Changing a nanobody interface against a phage protein from Bacillales

Target, a Bacillales phage protein or one domain of it: MERNELWKLRKGWIAGYTEDRELIRRVKRYKKNWHIIADYIKNGRLIGVHFKIPIEQRRAAERMFNTRLSNF

Starting binder, a nanobody of 125 residues: QVQLVESGGGSVQAGGSLRLSCAASGQISSVNLLGWFRQAPGKEREGVAALNRRTGILYYADSVKGRFTVSLDNAKNTVYLQMNSLKPEDTALYYCAAGSGPFPRGLEKEGYNYWGQGTQVTVSA

Co-folded model of the target and the binder:
């Protein structure tokens, strides 16, 4: 498993990056307002995706991504 | 110091194609990201596609995946954006950018230090 990351975007949003296919499936099923905004490709293969998540759902994001919002 | 010069913008009908070029010069070895951003009137500049020249990772905004392809010609230090199946919502001023922003933030403008002047793309219905 590669890594999951959460970091603050501007204007009340969080970015959620993951390479975990199960997590991607769960987000698409249960978090309809967390939209994929970017794909990450290496050697012609999808390696990860980037979700845009409302800041008010920070705790749910930290729980689902099993990581904390980055301050760096 | 890195200099970036875009070309290839223009007007096309929906469904058409354009290829943007960005010639990079100067101390290019100091940057790892080369990318394309766009800004439509009344909107913020957004990342479209990028590549990391050291890792080979490509980044695509969801709005352009399957339609746009970013590539690099290392011999010419030129990055390209092939834009197919263009839509009116792709109308924008397109910027080439270079920087050293950290993975996985390759489509965030804050990771880019050098910017071109932009080339206009207009897609009519």
């Amino acid at each position: 498993m590669e890594r999951n990351e959460l970091w603050k975007l501007r204007k009340g949003w969080i970015a959620g990056y993951t390479e975990d296919r199960e997590l991607i499936r769960r987000v698409k099923r249960y978090k309809k307002n967390w939209h994929i905004i970017a794909d990450y490709i290496k050697n012609g293969r999808l390696i990860g995706v980037h979700f845009k998540i409302p800041i008010e759902q920070r705790r749910a994001a930290e729980r689902m991504f099993n990581t904390r919002l980055s301050n760096f | 110091q890195v200099q970036l010069v875009e070309s290839g913008g223009g007007s096309v009908q929906a469904g058409g194609s354009l290829r943007l070029s960005c010639a990079a010069s100067g101390q290019i070895s100091s940057v790892n990201l080369l990318g394309w951003f766009r800004q439509a009137p009344g909107k913020e500049r957004e990342g479209v596609a990028a590549l990391n020249r050291r890792t080979g990772i490509l980044y695509y905004a969801d709005s352009v995946k399957g339609r746009f392809t970013v590539s690099l010609d290392n011999a010419k230090n030129t990055v390209y954006l092939q834009m197919n199946s263009l839509k009116p919502e792709d109308t924008a001023l397109y910027y080439c950018a270079a920087g050293s922003g950290p993975f996985p933030r390759g489509l965030e403008k804050e990771g880019y230090n050098y910017w071109g002047q932009g080339t206009q793309v207009t897609v009519s219905a």

The site lay mainly on the target's strands. Binder L58, Y60 and D62 made backbone hydrogen bonds with target I41, D39 and I37, while the binder's CDR3 loop rested against target W7, Y17 and Y40. Binder E44, K65 and E110 formed salt bridges with target K11, D39 and R10.

Residues are numbered sequentially along each chain, without an antibody numbering scheme. All structures and binding changes here were computed, and none was measured. Each trial changed the incumbent, meaning the best binder so far, and was compared with it.

Trial 1. The change was E108D in CDR3, where the glutamate hydrogen-bonded to target W7 and packed against it. The variant's affinity was estimated to be lower than the incumbent's, and it was set aside. Aspartate kept the hydrogen bond but lost the packing, perhaps through its shorter reach. New contacts from binder P102 and R105 to target F72 apparently did not compensate.

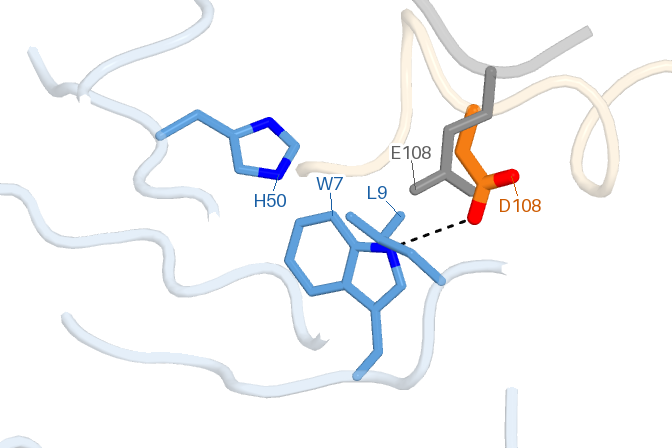
E108D near target W7, L9 and H50, with the old side chain gray, the new one orange and target residues blue. Here and below, any dashes link polar atoms that lie close in one sampled model; the text counts only contacts that most of the models share.

Trial 2. F103D and R105F replaced a phenylalanine lying against target Y17 and Y40 and an arginine lying against target W7. The pair was predicted to reduce affinity greatly and was dropped. No reliable pose emerged. A carboxylate probably suited the tyrosine surface poorly, although the changes were not separated here.

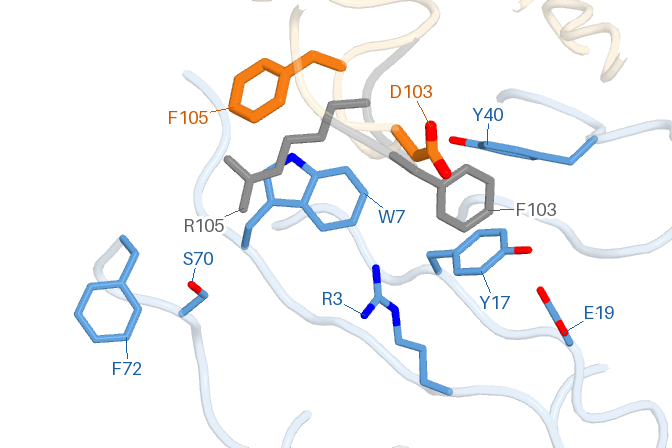
F103D and R105F overlaid on the incumbent's pose, near target W7, Y17 and Y40.

Trial 3. I57Y, R105F and E108V were combined. In CDR2, I57 touched target K42 and I47, while the other two residues met target W7. When the variant was modeled, the complex was severely destabilized, and the incumbent stayed. The binder could not be placed with confidence. Valine cannot supply glutamate's side-chain hydrogen bond, but any of the changes might have been responsible.

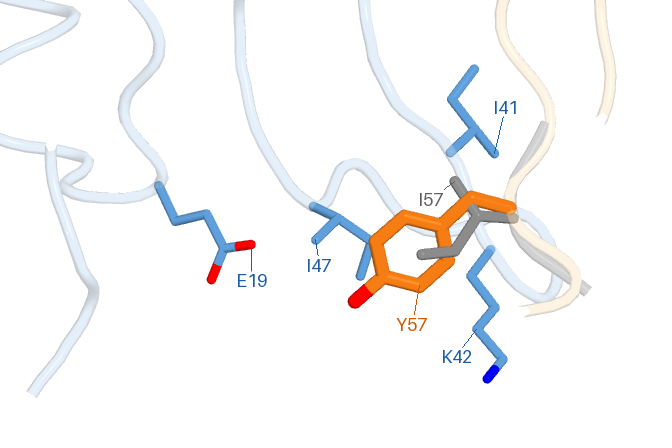
I57Y near target I41, K42 and I47.

Trial 4. L58E changed a CDR2 residue whose backbone hydrogen-bonded to that of target I41. The calculations indicated that it was roughly neutral toward complex formation, and it was not adopted. The bond persisted, and binder F103 gained contact with target R3. A main-chain interaction can presumably survive a very different side chain.

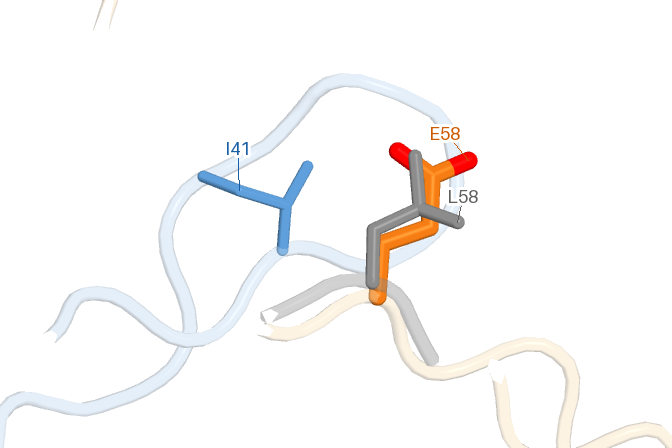
L58E beside target I41.

Trial 5. Y59D replaced the CDR2 tyrosine that rested against target Y40. It was predicted to make binding far weaker and was discarded. No dependable pose remained. Since this change stood alone, it suggested that the ring mattered, or that a negative charge was unwelcome near target D39.

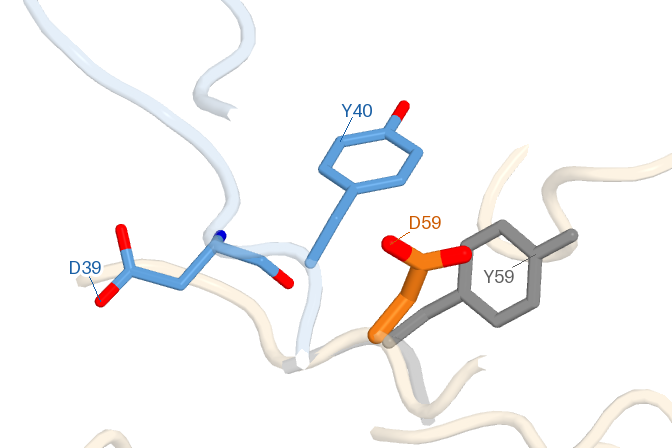
Y59D overlaid on the incumbent's pose, beside target D39 and Y40.

Trial 6. I57L, F103K and P104G were made together. I57 touched target K42 and I47, and F103 touched target Y17 and Y40. P104 lay against target E5, W7, Y17 and Y40, with a backbone hydrogen bond to the last. Affinity was estimated to fall far below the incumbent's, so none was kept. The binder's position became uncertain, possibly because CDR3 lost both nonpolar surface and the stiffness of proline.

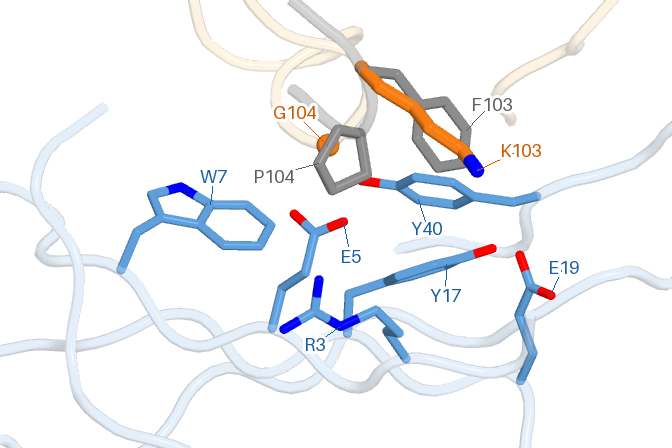
P104G and F103K near target E5, W7, Y17 and Y40.

Trial 7. L58E, Y59R and R105M changed residues contacting target I41, Y40 and W7, respectively. The combination was computed to be strongly affinity-reducing and was rejected. It gave no credible pose. Because L58E alone had been tolerated, suspicion fell on Y59R, R105M or both.

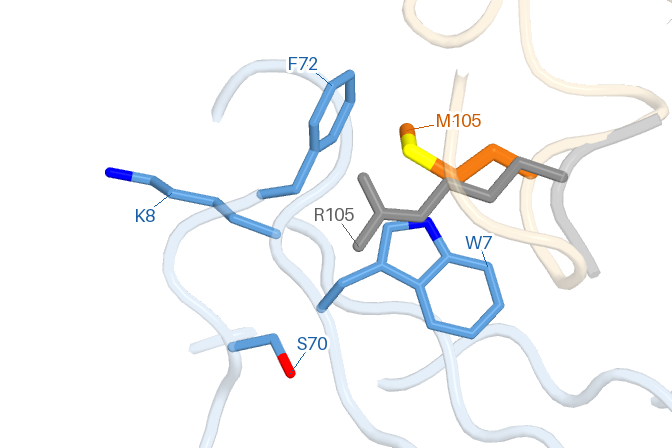
R105M near target W7, K8 and F72.

Trial 8. P104F and R105Y introduced aromatic rings where proline met target E5, W7, Y17 and Y40 and arginine met target W7. In the model the complex was destabilized, and the incumbent stood. Both rings reached target W7 and F72, but F104 no longer packed against the target tyrosines, and binder E108 lost its hydrogen bond to target W7. The added bulk may have shifted the loop, outweighing small gains elsewhere.

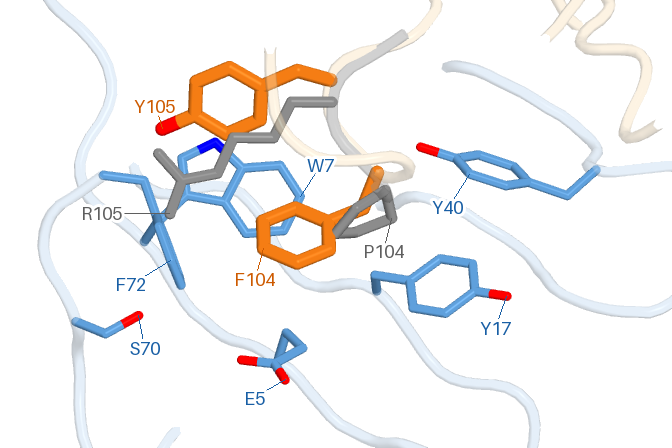
P104F and R105Y near target W7, Y17, Y40 and F72.

Trial 9. The changes were T55Y, I57Y and K109D. T55 only grazed target K42, I57 lay against target K42 and I47, and K109 had no lasting target contact. The calculations indicated that the set strongly disfavored complex formation, and it was dropped. With no trustworthy pose, the cause was unclear, though I57Y had also been present in trial 3.

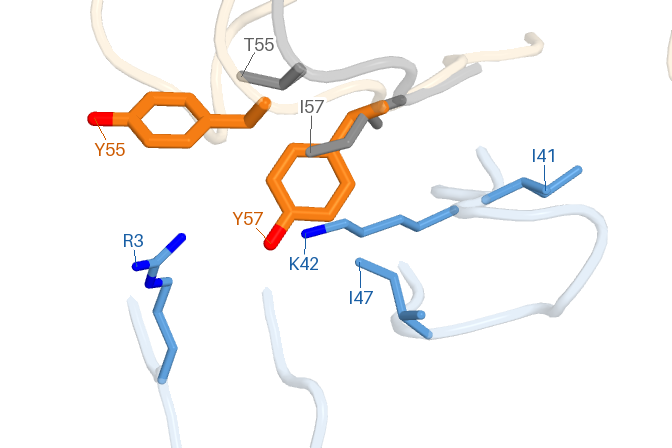
I57Y and T55Y near target I41, K42 and I47.

Trial 10. I57F put a ring in place of the isoleucine touching target K42 and I47, while K109R changed a lysine with no persistent partner. Together they were predicted to make binding much weaker, and neither was retained. The pose was again unresolved. As K109R preserved the charge, a poor fit at position 57 seemed the likelier cause.

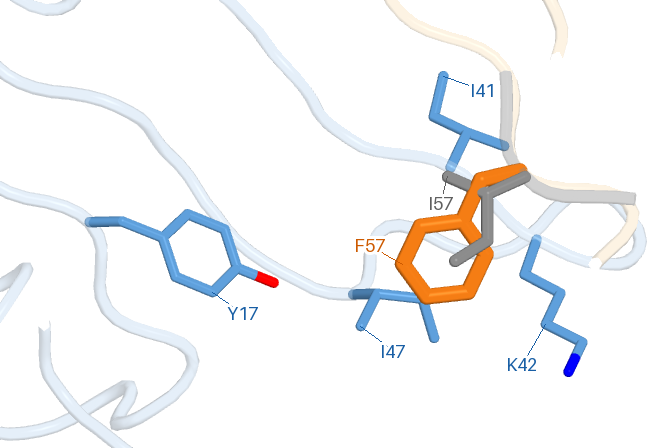
I57F near target I41, K42 and I47.

Trial 11. I57E and F103N placed polar groups where hydrophobic side chains had met target K42 and I47 and target Y17 and Y40, respectively. The estimated affinity was far lower than the incumbent's, and the variant was abandoned. No convincing pose was found. Lost nonpolar packing at either position could have explained this.

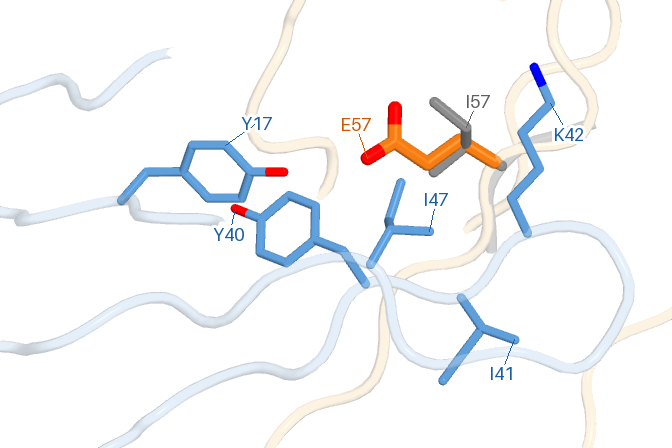
I57E overlaid on the incumbent's pose, near target I41, K42 and I47.

Trial 12. G56E, Y59F and F103Y were combined. G56 skimmed target I41 and K42, Y59 rested on target Y40, and F103 on target Y17 and Y40. The set was predicted to be affinity-reducing and was not kept. E56 remained peripheral, and F59 preserved the ring contact. Y103 exchanged its packing for hydrogen bonds to target Y17 and E19, possibly a poor trade, although its effect was not isolated.

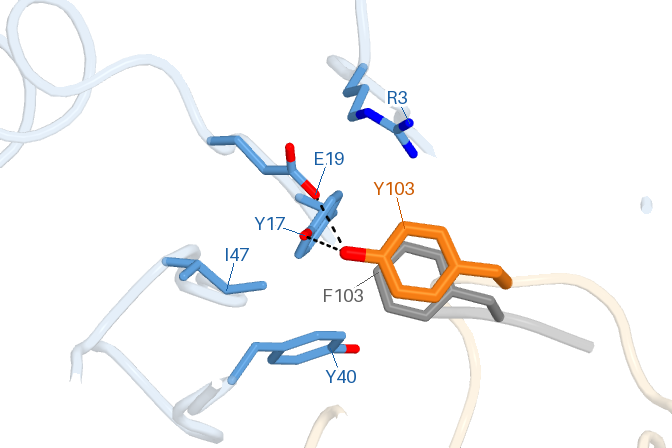
F103Y near target Y17, E19 and Y40.

Trial 13. T55Y alone replaced the threonine that brushed target K42. When it was modeled, the complex was destabilized, so threonine stayed. Y55 made a backbone hydrogen bond to target K42 and binder F103 reached target R3, but binder P104 lost its packing on target Y40. That distant loss may have mattered more. The pose survived, suggesting that trial 9 had suffered from its other changes too.

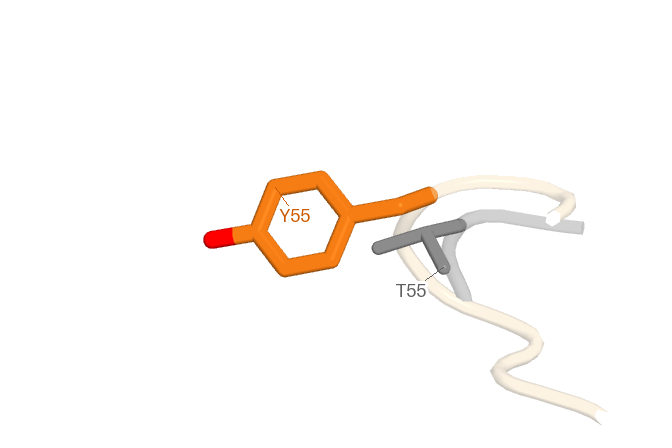
T55Y, with no target residue close enough to be drawn.

Trial 14. T55M and L107M changed residues making only glancing contact with target K42 and A38, respectively. The calculations indicated that the pair favored complex formation, and it became the incumbent. M55 made a backbone hydrogen bond to target K42, and M107 settled against target A38. Binder P102 and R105 gained target F72 and binder F103 gained target R3, while binder P104 lost target E5 and Y17 and binder D62 stopped packing on target I37. Flexible methionine may have fitted better beside the small alanine, but neither change could be credited alone.

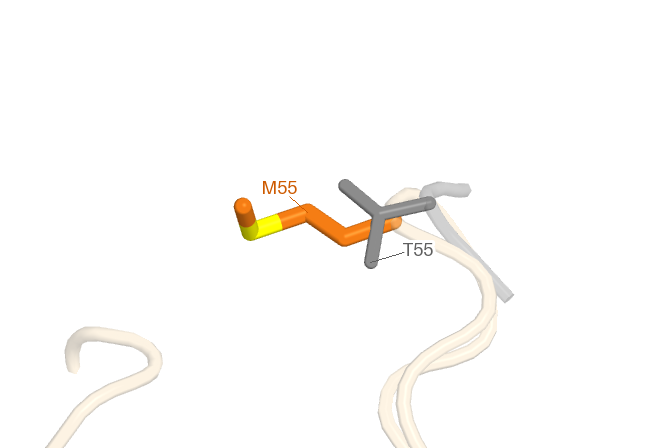
T55M, with no target residue near enough to appear.

Trial 15. F103D was tested alone, replacing a ring that now touched target R3, Y17 and Y40. It was predicted to make binding far weaker and was rejected. No reliable pose remained. This supported the reading of trial 2: a small charged group probably could not replace phenylalanine's broad nonpolar face.

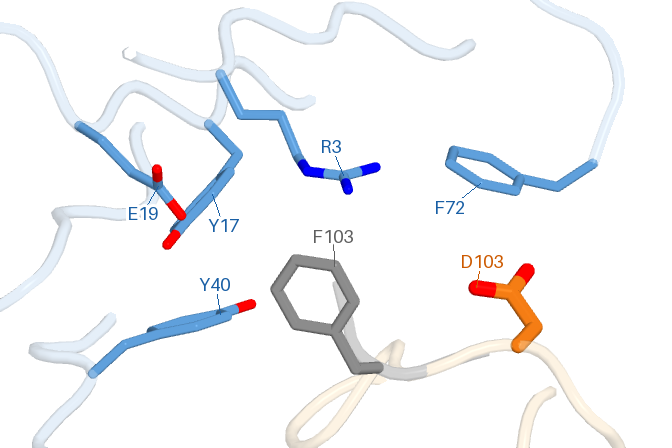
F103D overlaid on the incumbent's pose, near target R3, Y17, E19 and Y40.

Trial 16. P104G and M107L were paired. The proline touched target W7 and F72 and hydrogen-bonded through its backbone to target Y40, while the methionine touched target A38. Affinity was estimated to be far below the incumbent's, and both changes were dropped. The binder had no well-defined placement. Leucine had supported a pose in the starting design, so glycine, lacking a side chain, was the stronger suspect.

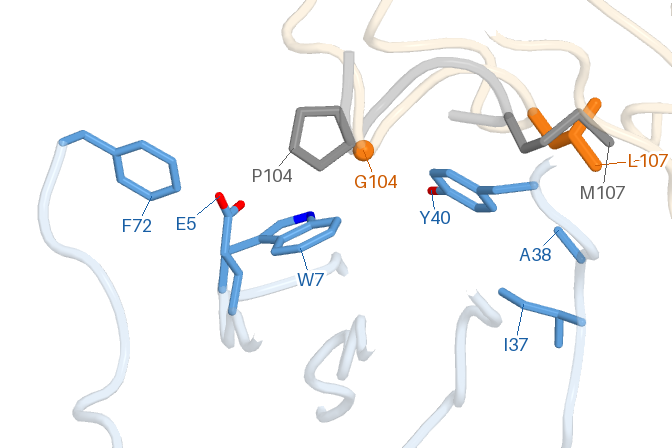
P104G and M107L near target W7, A38, Y40 and F72.

Trial 17. P104F, R105I and G106R changed consecutive CDR3 residues. The first two lay against target W7 and F72, and the glycine grazed target Y40. The set was computed to reduce affinity sharply and was discarded. No secure pose emerged. Crowding or an altered loop shape was plausible, but the individual effects were unknown.

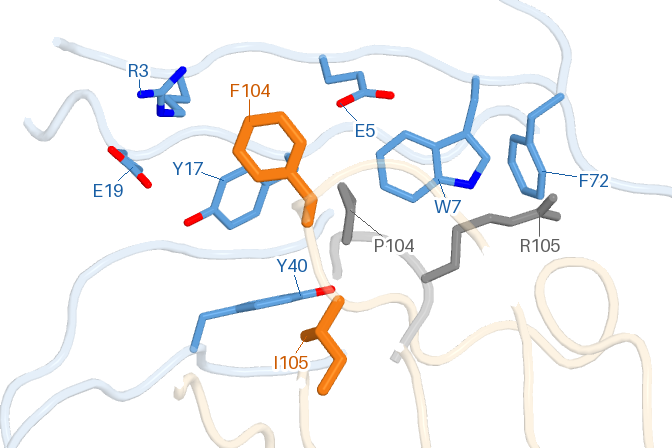
P104F and R105I near target W7, Y17, Y40 and F72.

Trial 18. E108D was tried again, replacing a glutamate that hydrogen-bonded to target W7 and now packed against target W7, L9 and H50. In the model the complex was stabilized, and the variant became the incumbent. Aspartate lost target L9 and H50 but kept the hydrogen bond and, unlike in trial 1, the packing on target W7. The contacts did not fully explain the reversal, which suggested a dependence on the methionines introduced in between.

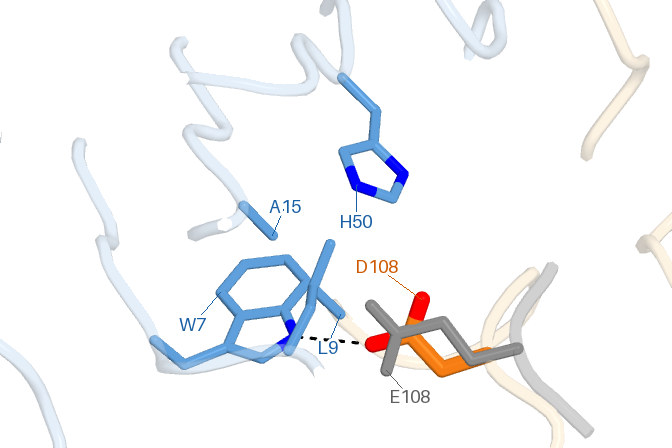
E108D near target W7, L9, A15 and H50.

Trial 19. P104V, K109I and E110D were combined. P104 touched target W7 and F72 and made the backbone bond to target Y40, K109 had no stable contact, and E110 by now scarcely reached target R10. The calculations indicated that the set favored complex formation, and it was adopted. V104 kept proline's interactions and added target Y17. I109 packed against target R10, and D110 restored the salt bridge to it. Binder I57 regained target K42, and binder D108 shifted its packing from target W7 to L9. Better fit at the aromatic patch and around the arginine may both have contributed, though no change was isolated.

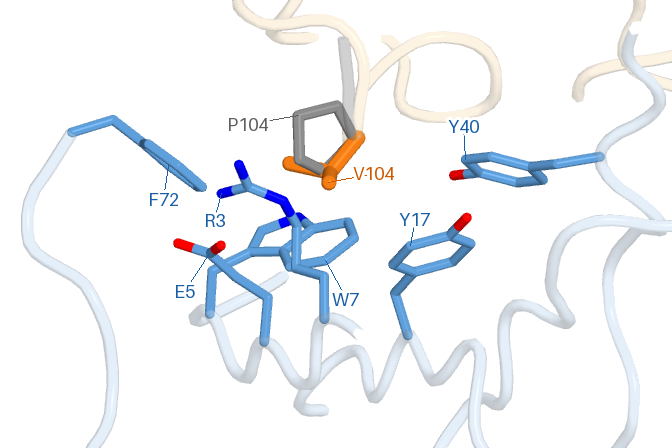
P104V near target W7, Y17, Y40 and F72.

The best design overall carried T55M, P104V, L107M, E108D, K109I and E110D. Its modeled interface was well defined, and it was predicted to bind far better than the starting nanobody.

Final binder: QVQLVESGGGSVQAGGSLRLSCAASGQISSVNLLGWFRQAPGKEREGVAALNRRMGILYYADSVKGRFTVSLDNAKNTVYLQMNSLKPEDTALYYCAAGSGPFVRGMDIDGYNYWGQGTQVTVSA

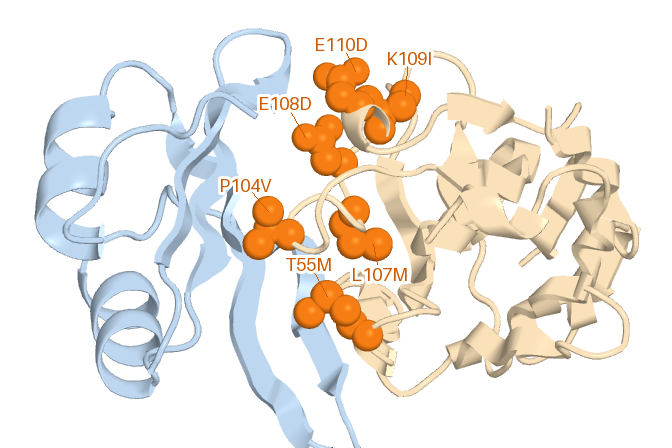
The final complex, with the target pale blue, the binder pale orange and side chains that differ from the start as orange spheres.

For this target, the predictions favored backbone pairing of binder positions 58, 60 and 62 along the target strand from I37 to I41, with binder E44 and K65 meeting target K11 and D39. They also favored nonpolar cover for the target's aromatic residues: a ring at binder position 59 against target Y40, phenylalanine at 103 against target Y17 and Y40, and a compact side chain such as valine or proline at 104 against target W7 and F72.

Around this core, the favored binder had methionines at 55 and 107, an acid at 108 hydrogen-bonding to target W7, and isoleucine at 109 with aspartate at 110 engaging target R10. The methionines and the last pair were supported only in combination, and the preferred length of the acid at 108 depended on its background.

The predictions argued most directly against aspartate at binder positions 59 and 103 and, less severely, tyrosine at 55. Every variant that replaced binder I57 or R105, or put glycine or phenylalanine at 104, also fared worse. Those changes always came with others, so they are best avoided provisionally.